# Side-chain substitutions in a minibinder against a cytochrome c domain

The target was a cytochrome c domain-containing protein. Its site comprised a short helical stretch and neighboring loops rich in proline, methionine and leucine, with several charged residues among them.

Target sequence: MTKWLLAAGVMMPLYSAQATQDPEAVYNRVCGACHSGQLPMAPKKGDQEAWTPRLAKGMETLVQHVTQGFKAMPPRGLCMDCSAEDYQAIILWMSE

The starting binder, 83 residues in three helices: ESFVAAFRRYLARIARELSADEMLLFLRILGESLRRQARATREELRSGRLSGAAAARRRRRLETMEEVLRDIARAYRAVRAAQ

Co-folded model of the target and the binder:
Amino acid sequence: MTKWLLAAGVMMPLYSAQATQDPEAVYNRVCGACHSGQLPMAPKKGDQEAWTPRLAKGMETLVQHVTQGFKAMPPRGLCMDCSAEDYQAIILWMSE
Amino acid sequence: ESFVAAFRRYLARIARELSADEMLLFLRILGESLRRQARATREELRSGRLSGAAAARRRRRLETMEEVLRDIARAYRAVRAAQ
């Protein structure tokens, strides 16, 4: 009795990785107006003490907050061309 | 809900939370940011490098920015007048 071992073709899904925007470029274009320290209620870029409790809420929550507007943060943070992935990258970048 | 409607609702909410001086600073920062973005978008449109669909998206985005800028200016004047 001959066992035929069919080589399982690995069908890798086509990952359509949408390129996230460069977070520093978006920051300089949009976010820095409020997150550079001009607006005391906005957590400043690089201020880990300010960012730690916000990150503790979870990234999905932070992305929802920026999308909807949250306290002094306007809807979408005024970034008309940012995706959810862009917000994640920018939040991580600002919080470092 | 449109972005402009969401933005108007947001402005009404924060106007009750900020002092007049805080509100004037905030509106100035927002206006400056959106004016910068609108200028960059106009330059993209003038470059001739955008496809028809990409240009249409930029024009719609620019229209939204301009409407929001008018709302910001109106709010700024109202706060100034109440002082």
């Amino acid at each position: 009795m001959t066992k035929w071992l069919l080589a399982a073709g690995v069908m890798m899904p086509l990952y359509s990785a949408q390129a996230t925007q460069d977070p520093e470029a978006v920051y300089n274009r949009v976010c820095g107006a409020c997150h550079s320290g001009q607006l005391p209620m906005a957590p400043k870029k690089g201020d880990q003490e300010a960012w730690t409790p916000r990150l503790a809420k979870g990234m999905e929550t932070l992305v929802q907050h920026v999308t909807q507007g949250f306290k002094a943060m306007p809807p979408r943070g005024l970034c008309m061309d940012c995706s959810a992935e862009d917000y994640q990258a920018i939040i991580l970048w600002m919080s470092e | 809900e449109s972005f402009v409607a969401a933005f108007r609702r947001y402005l009404a909410r924060i106007a009750r939370e900020l002092s007049a001086d805080e509100m004037l600073l905030f509106l100035r920062i927002l206006g400056e940011s959106l004016r910068r973005q609108a200028r960059a978008t106009r330059e993209e449109l003038r470059s001739g490098r955008l496809s028809g669909a990409a240009a249409a998206r930029r024009r719609r985005r620019l229209e939204t920015m301009e409407e929001v800028l008018r709302d910001i200016a109106r709010a700024y004047r109202a706060v100034r007048a109440a002082q």

All structures and binding effects described here were computed, and none has been tested experimentally.

## 1. p.Phe3His

Phe3, in the binder's first helix, lay against target Pro75, Arg76 and Met80. Predicted affinity following p.Phe3His turned out lower. Histidine hydrogen-bonded to Arg76 and still touched Met80 but lost Pro75, suggesting that the polar bond did not repay the lost hydrophobic packing.

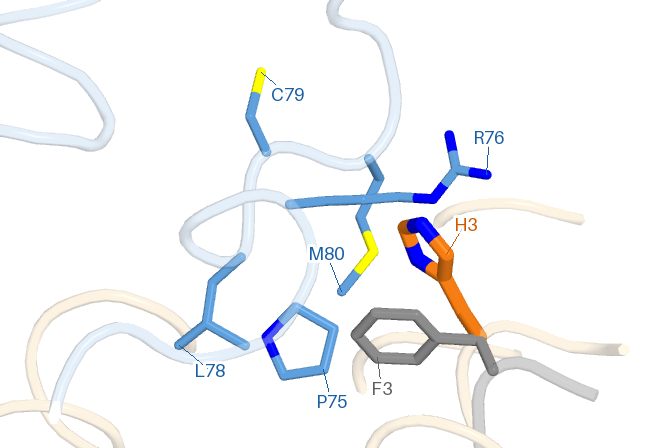
p.Phe3His, with the old side chain gray, the new one orange, and target Pro75, Arg76, Leu78, Cys79 and Met80 blue. The close-ups each come from a single predicted structure, whose polar contacts are dashed; only those that persist from model to model count as bonds in the text.

## 2. p.Arg13Ser

Further along that helix, Arg13 rested on target Lys71 and hydrogen-bonded to its backbone. For p.Arg13Ser, modeled binding was steady. Serine made no lasting target contact, while binder Tyr10 picked up a bond to the Lys71 backbone, perhaps compensating. The parent sequence kept arginine.

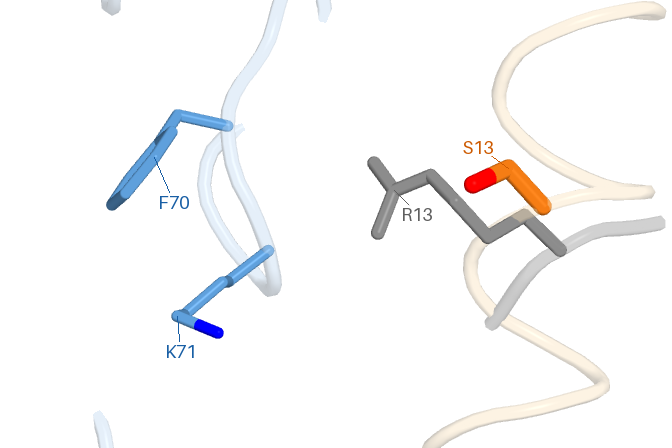
p.Arg13Ser beside target Phe70 and Lys71.

## 3. p.Phe3Leu

Leucine replaced the binder's Phe3 ring over target Pro75, Arg76 and Met80. The mutant behaved in the prediction as a binder equivalent to the parent sequence and was not carried forward. Leucine reached all three residues, so a sizable aliphatic group could apparently stand in for the ring.

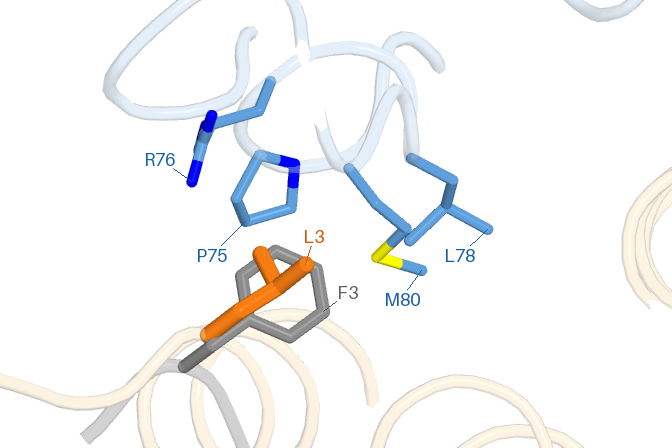
p.Phe3Leu with target Pro75, Arg76, Leu78 and Met80.

## 4. p.Ser33Asp

Ser33, in the binder's second helix, only grazed target Arg29, Val30 and Ala33. Incorporating p.Ser33Asp was predicted to reduce affinity. Aspartate sat against Ala33 without forming a salt bridge to Arg29, and probably paid to shed water beside a nonpolar surface.

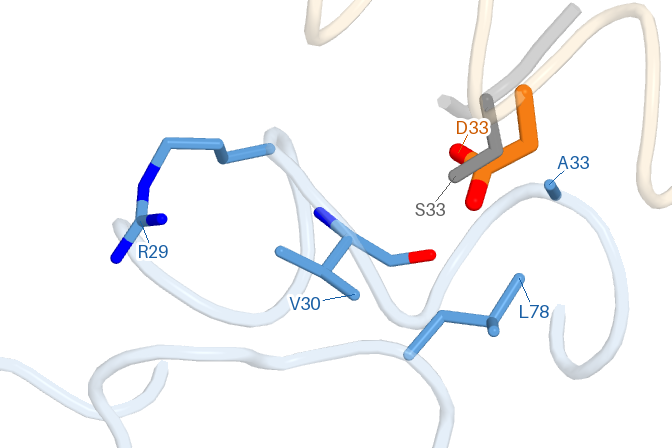
p.Ser33Asp with target Arg29, Val30, Ala33 and Leu78.

## 5. p.Phe3Lys

This substitution put a flexible, positive side chain where binder Phe3 met target Pro75, Arg76 and Met80. Computed affinity turned out lower. Lysine retained only Arg76 and brought a like charge close to it, so both repulsion and lost packing may have contributed.

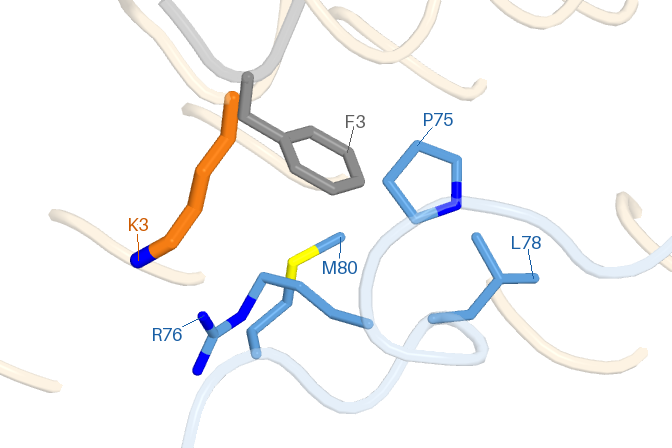
p.Phe3Lys near target Pro75, Arg76, Leu78 and Met80.

## 6. p.Arg61Gln

Arg61, in the binder's third helix, leaned on target Met80. For p.Arg61Gln, predicted binding was stronger, and this mutant became the parent sequence. Glutamine preserved that packing, hydrogen-bonded to the Met80 backbone and touched target Asp81. Binder Arg58 also gained a salt bridge to Asp81, although it approached the like-charged target Arg29. The shorter, neutral amide probably fitted this loop better.

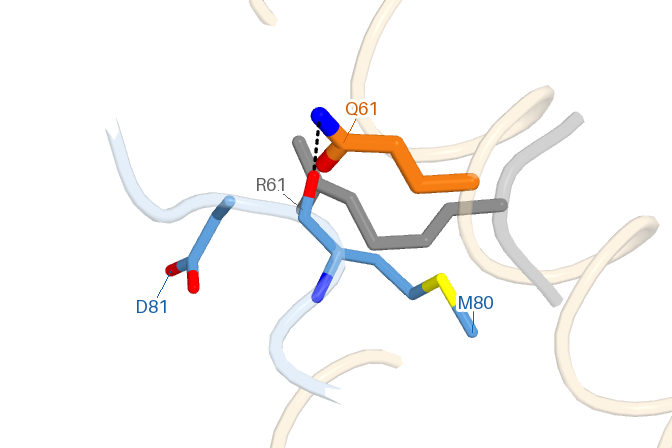
p.Arg61Gln beside target Met80 and Asp81.

## 7. p.Phe3Tyr and p.Ile29Val

In the new parent sequence, Phe3 touched target Pro75, Arg76, Leu78 and Met80, while Ile29, in the second helix, touched target Ala33, Gln38 and Leu39. The double mutant behaved as an improved binder in the prediction, and both substitutions were carried forward.

Tyrosine gave up Leu78 but added a hydrogen bond to the Pro75 backbone. Valine exchanged Leu39 for target Cys34. Either change could have helped, and this mutant alone could not separate them.

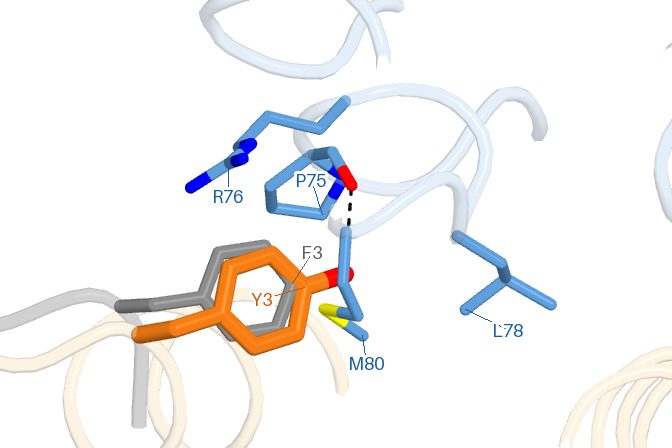
p.Phe3Tyr with target Pro75, Arg76, Leu78 and Met80.

## 8. p.Tyr3Phe

Binder Tyr3, bonded to the target's Pro75 backbone, reverted to phenylalanine while Val29 stayed. Removing the hydroxyl reduced predicted affinity. The ring still covered target Pro75, Arg76 and Met80 and regained Leu78, but the hydrogen bond was gone. This isolated a benefit of tyrosine, most likely that bond.

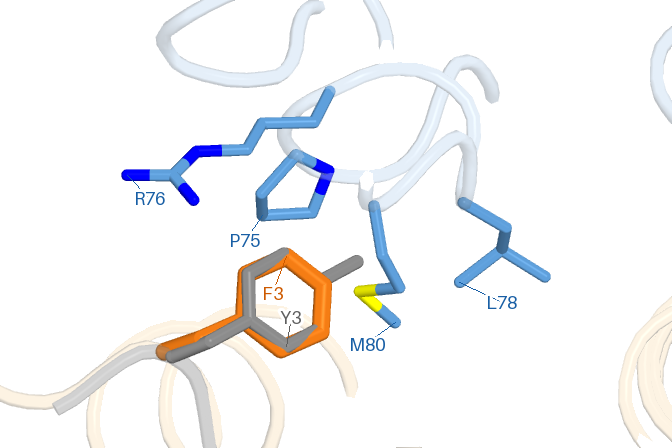
p.Tyr3Phe alongside target Pro75, Arg76, Leu78 and Met80.

## 9. p.Tyr3Ala

Binder Tyr3, spanning target Pro75, Arg76 and Met80, was cut back to a methyl group. The mutant was modeled as a severely compromised binder. Alanine held no stable target contact. The penalty exceeded that for phenylalanine, suggesting that the ring's packing mattered in addition to its hydroxyl.

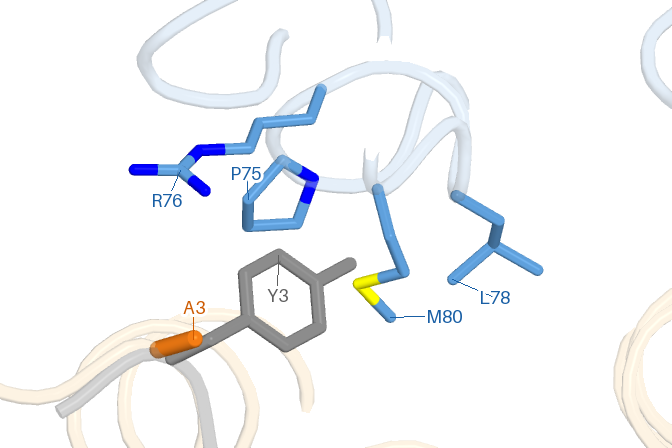
p.Tyr3Ala with target Pro75, Arg76, Leu78 and Met80.

## 10. p.Tyr10Val and p.Ile14Glu

In the binder's first helix, Tyr10 hydrogen-bonded to the backbones of target Lys71 and Ala72 and lay along Lys71, Met73, Pro74 and Pro75. Binder Ile14 also touched Lys71. Incorporating both substitutions left predicted affinity essentially unaltered, and neither was kept.

Valine merely brushed the loop, and glutamate touched Ala72. Binder Arg13 recovered its bond to Lys71, and binder Phe7 reached Pro74. These may have compensated, though the contacts did not fully explain why so much could be lost.

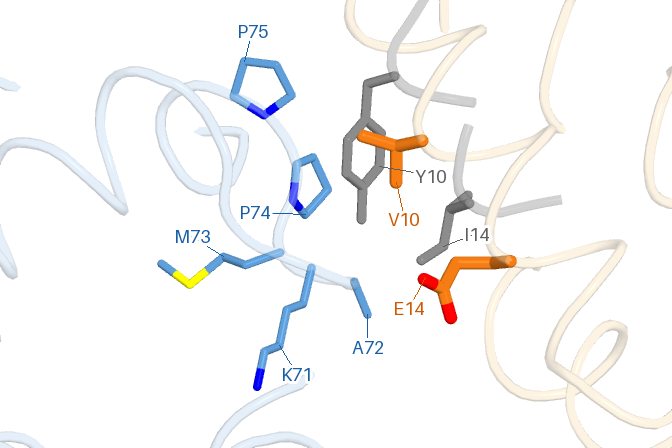
p.Tyr10Val and p.Ile14Glu along target Lys71 through Pro75.

## 11. p.Leu34Tyr

Leu34, in the binder's second helix, nestled against target Leu78. Predicted affinity following p.Leu34Tyr turned out far lower. Tyrosine retained Leu78 and added target Met80, so the contacts alone did not explain the drop. A rigid, bulky ring may have fitted poorly in space suited to leucine.

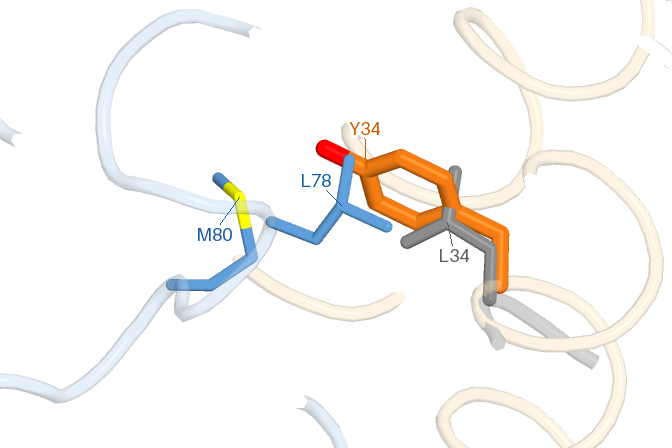
p.Leu34Tyr beside target Leu78 and Met80.

## 12. p.Leu25Pro

Leu25, early in the binder's second helix, touched target Leu39. For p.Leu25Pro, computed binding held about steady, and the parent sequence was retained. Proline had no persistent target contact, implying that the leucine contributed little. Proline usually strains a helix, but no such cost was evident here.

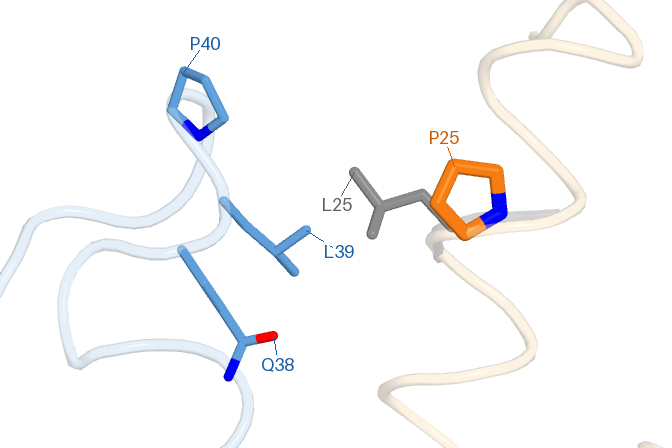
p.Leu25Pro near target Gln38, Leu39 and Pro40.

## 13. p.Leu25Lys

Lysine replaced the same binder leucine beside target Leu39. This mutant was predicted to bind much like the parent sequence and was not adopted. Lysine maintained the Leu39 contact and hydrogen-bonded to the target's Gln38 backbone. The position probably lay at the rim, where competing water makes such bonds worth little.

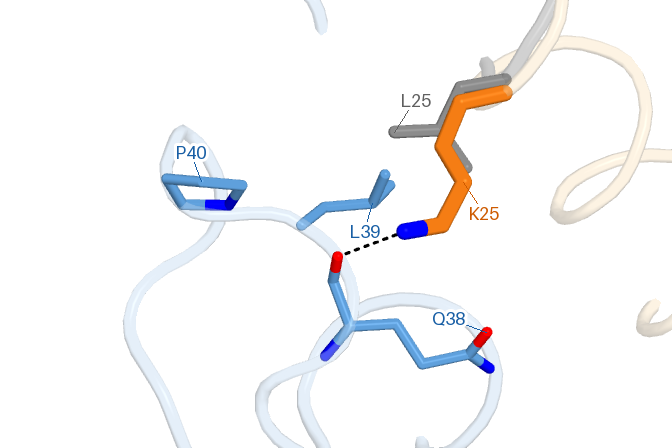
p.Leu25Lys with target Gln38, Leu39 and Pro40.

## 14. p.Leu34Trp

Binder Leu34, the partner of target Leu78, became tryptophan. The substitution was predicted to reduce affinity sharply. Like tyrosine, tryptophan touched Leu78 and Met80, but binder Phe26 lost target Ala72 and binder Leu30 lost target Pro74. Together, the two aromatic mutants suggested a limit on size or shape here.

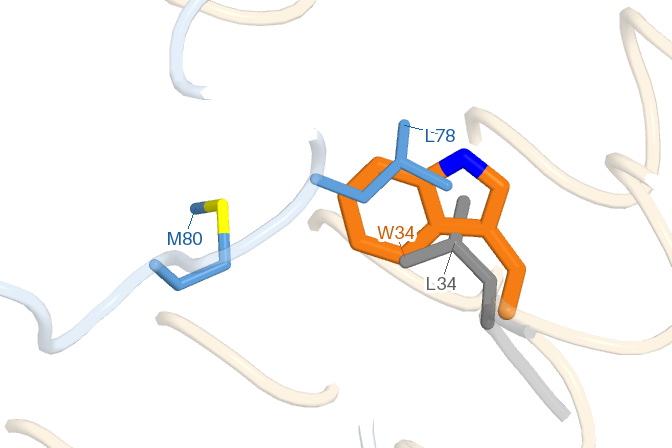
p.Leu34Trp with target Leu78 and Met80.

## 15. p.Tyr3Thr and p.Ser33Val

Both binder residues hydrogen-bonded to the target backbone in the parent sequence, Tyr3 at Pro75 and Ser33 at Val30. Modeled affinity following the pair turned out lower. Threonine touched only target Arg76 and Met80, valine met target Val30 and Leu78, and both bonds disappeared. Earlier mutants made the loss of tyrosine a plausible cause, but valine's own effect remained unresolved.

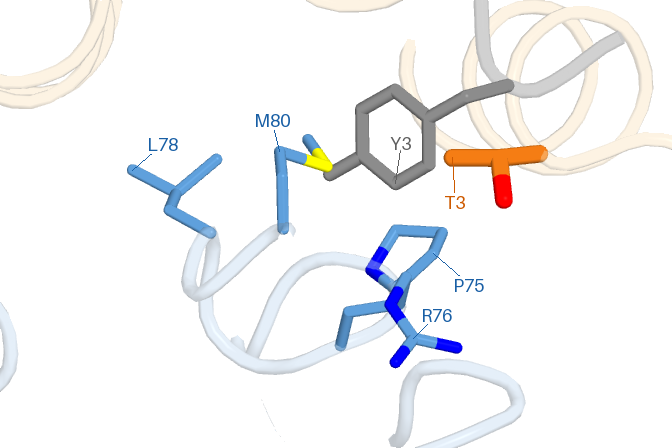
p.Tyr3Thr near target Pro75, Arg76, Leu78 and Met80.

## 16. p.Phe26Val

Phe26, in the binder's second helix, bridged target Leu39 and Ala72. For p.Phe26Val, predicted binding was stronger, and the substitution was kept. Valine held Leu39 and traded Ala72 for target Met41. Binder Ala6, Phe7 and Tyr10 gained packing with target Pro75, Pro74 and Ala72, respectively, although Tyr10 lost its bond to Lys71. The smaller side chain may have let the first helix settle against that loop.

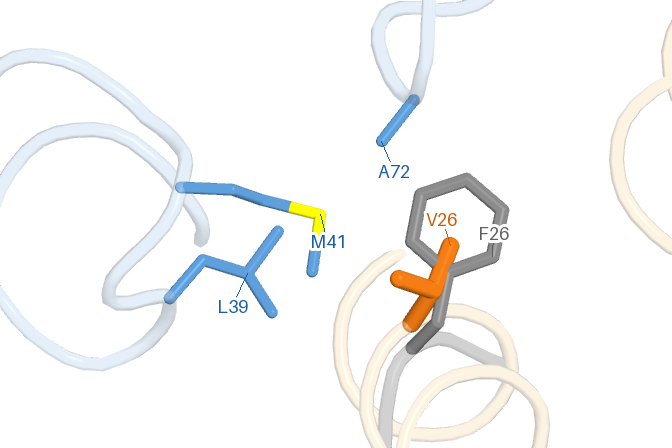
p.Phe26Val among target Leu39, Met41 and Ala72.

## The resulting design

The best design carried p.Phe3Tyr, p.Phe26Val, p.Ile29Val and p.Arg61Gln. It was predicted to bind far better than the start, with a confidently modeled interface.

Final sequence: ESYVAAFRRYLARIARELSADEMLLVLRVLGESLRRQARATREELRSGRLSGAAAARRRRQLETMEEVLRDIARAYRAVRAAQ

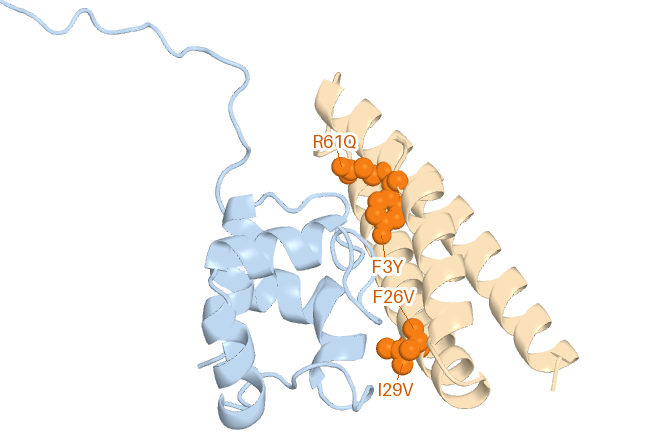
The final complex, with the target pale blue, the binder pale orange and side chains differing from the start as orange spheres.

## What this target wants from a binder

The predictions favored hydrophobic coverage of the target loop from Pro74 to Met80, supported by hydrogen bonds to its backbone. Binder position 3 did best with tyrosine, which supplied both, and position 61 preferred glutamine to arginine beside target Met80. On the second helix, modest aliphatic residues were favored: leucine at 34 against target Leu78, and valine at 26 against target Leu39 and Met41. Valine at 29 was compatible, though never tested alone. Binder Phe7, Leu30 and Gln37 also engaged Leu78 but were not varied.

Binder positions 13 and 25 tolerated the changes tried, as did 10 and 14 together. The predictions argued against small side chains, histidine or lysine at 3, aspartate at 33, and large aromatic rings at 34.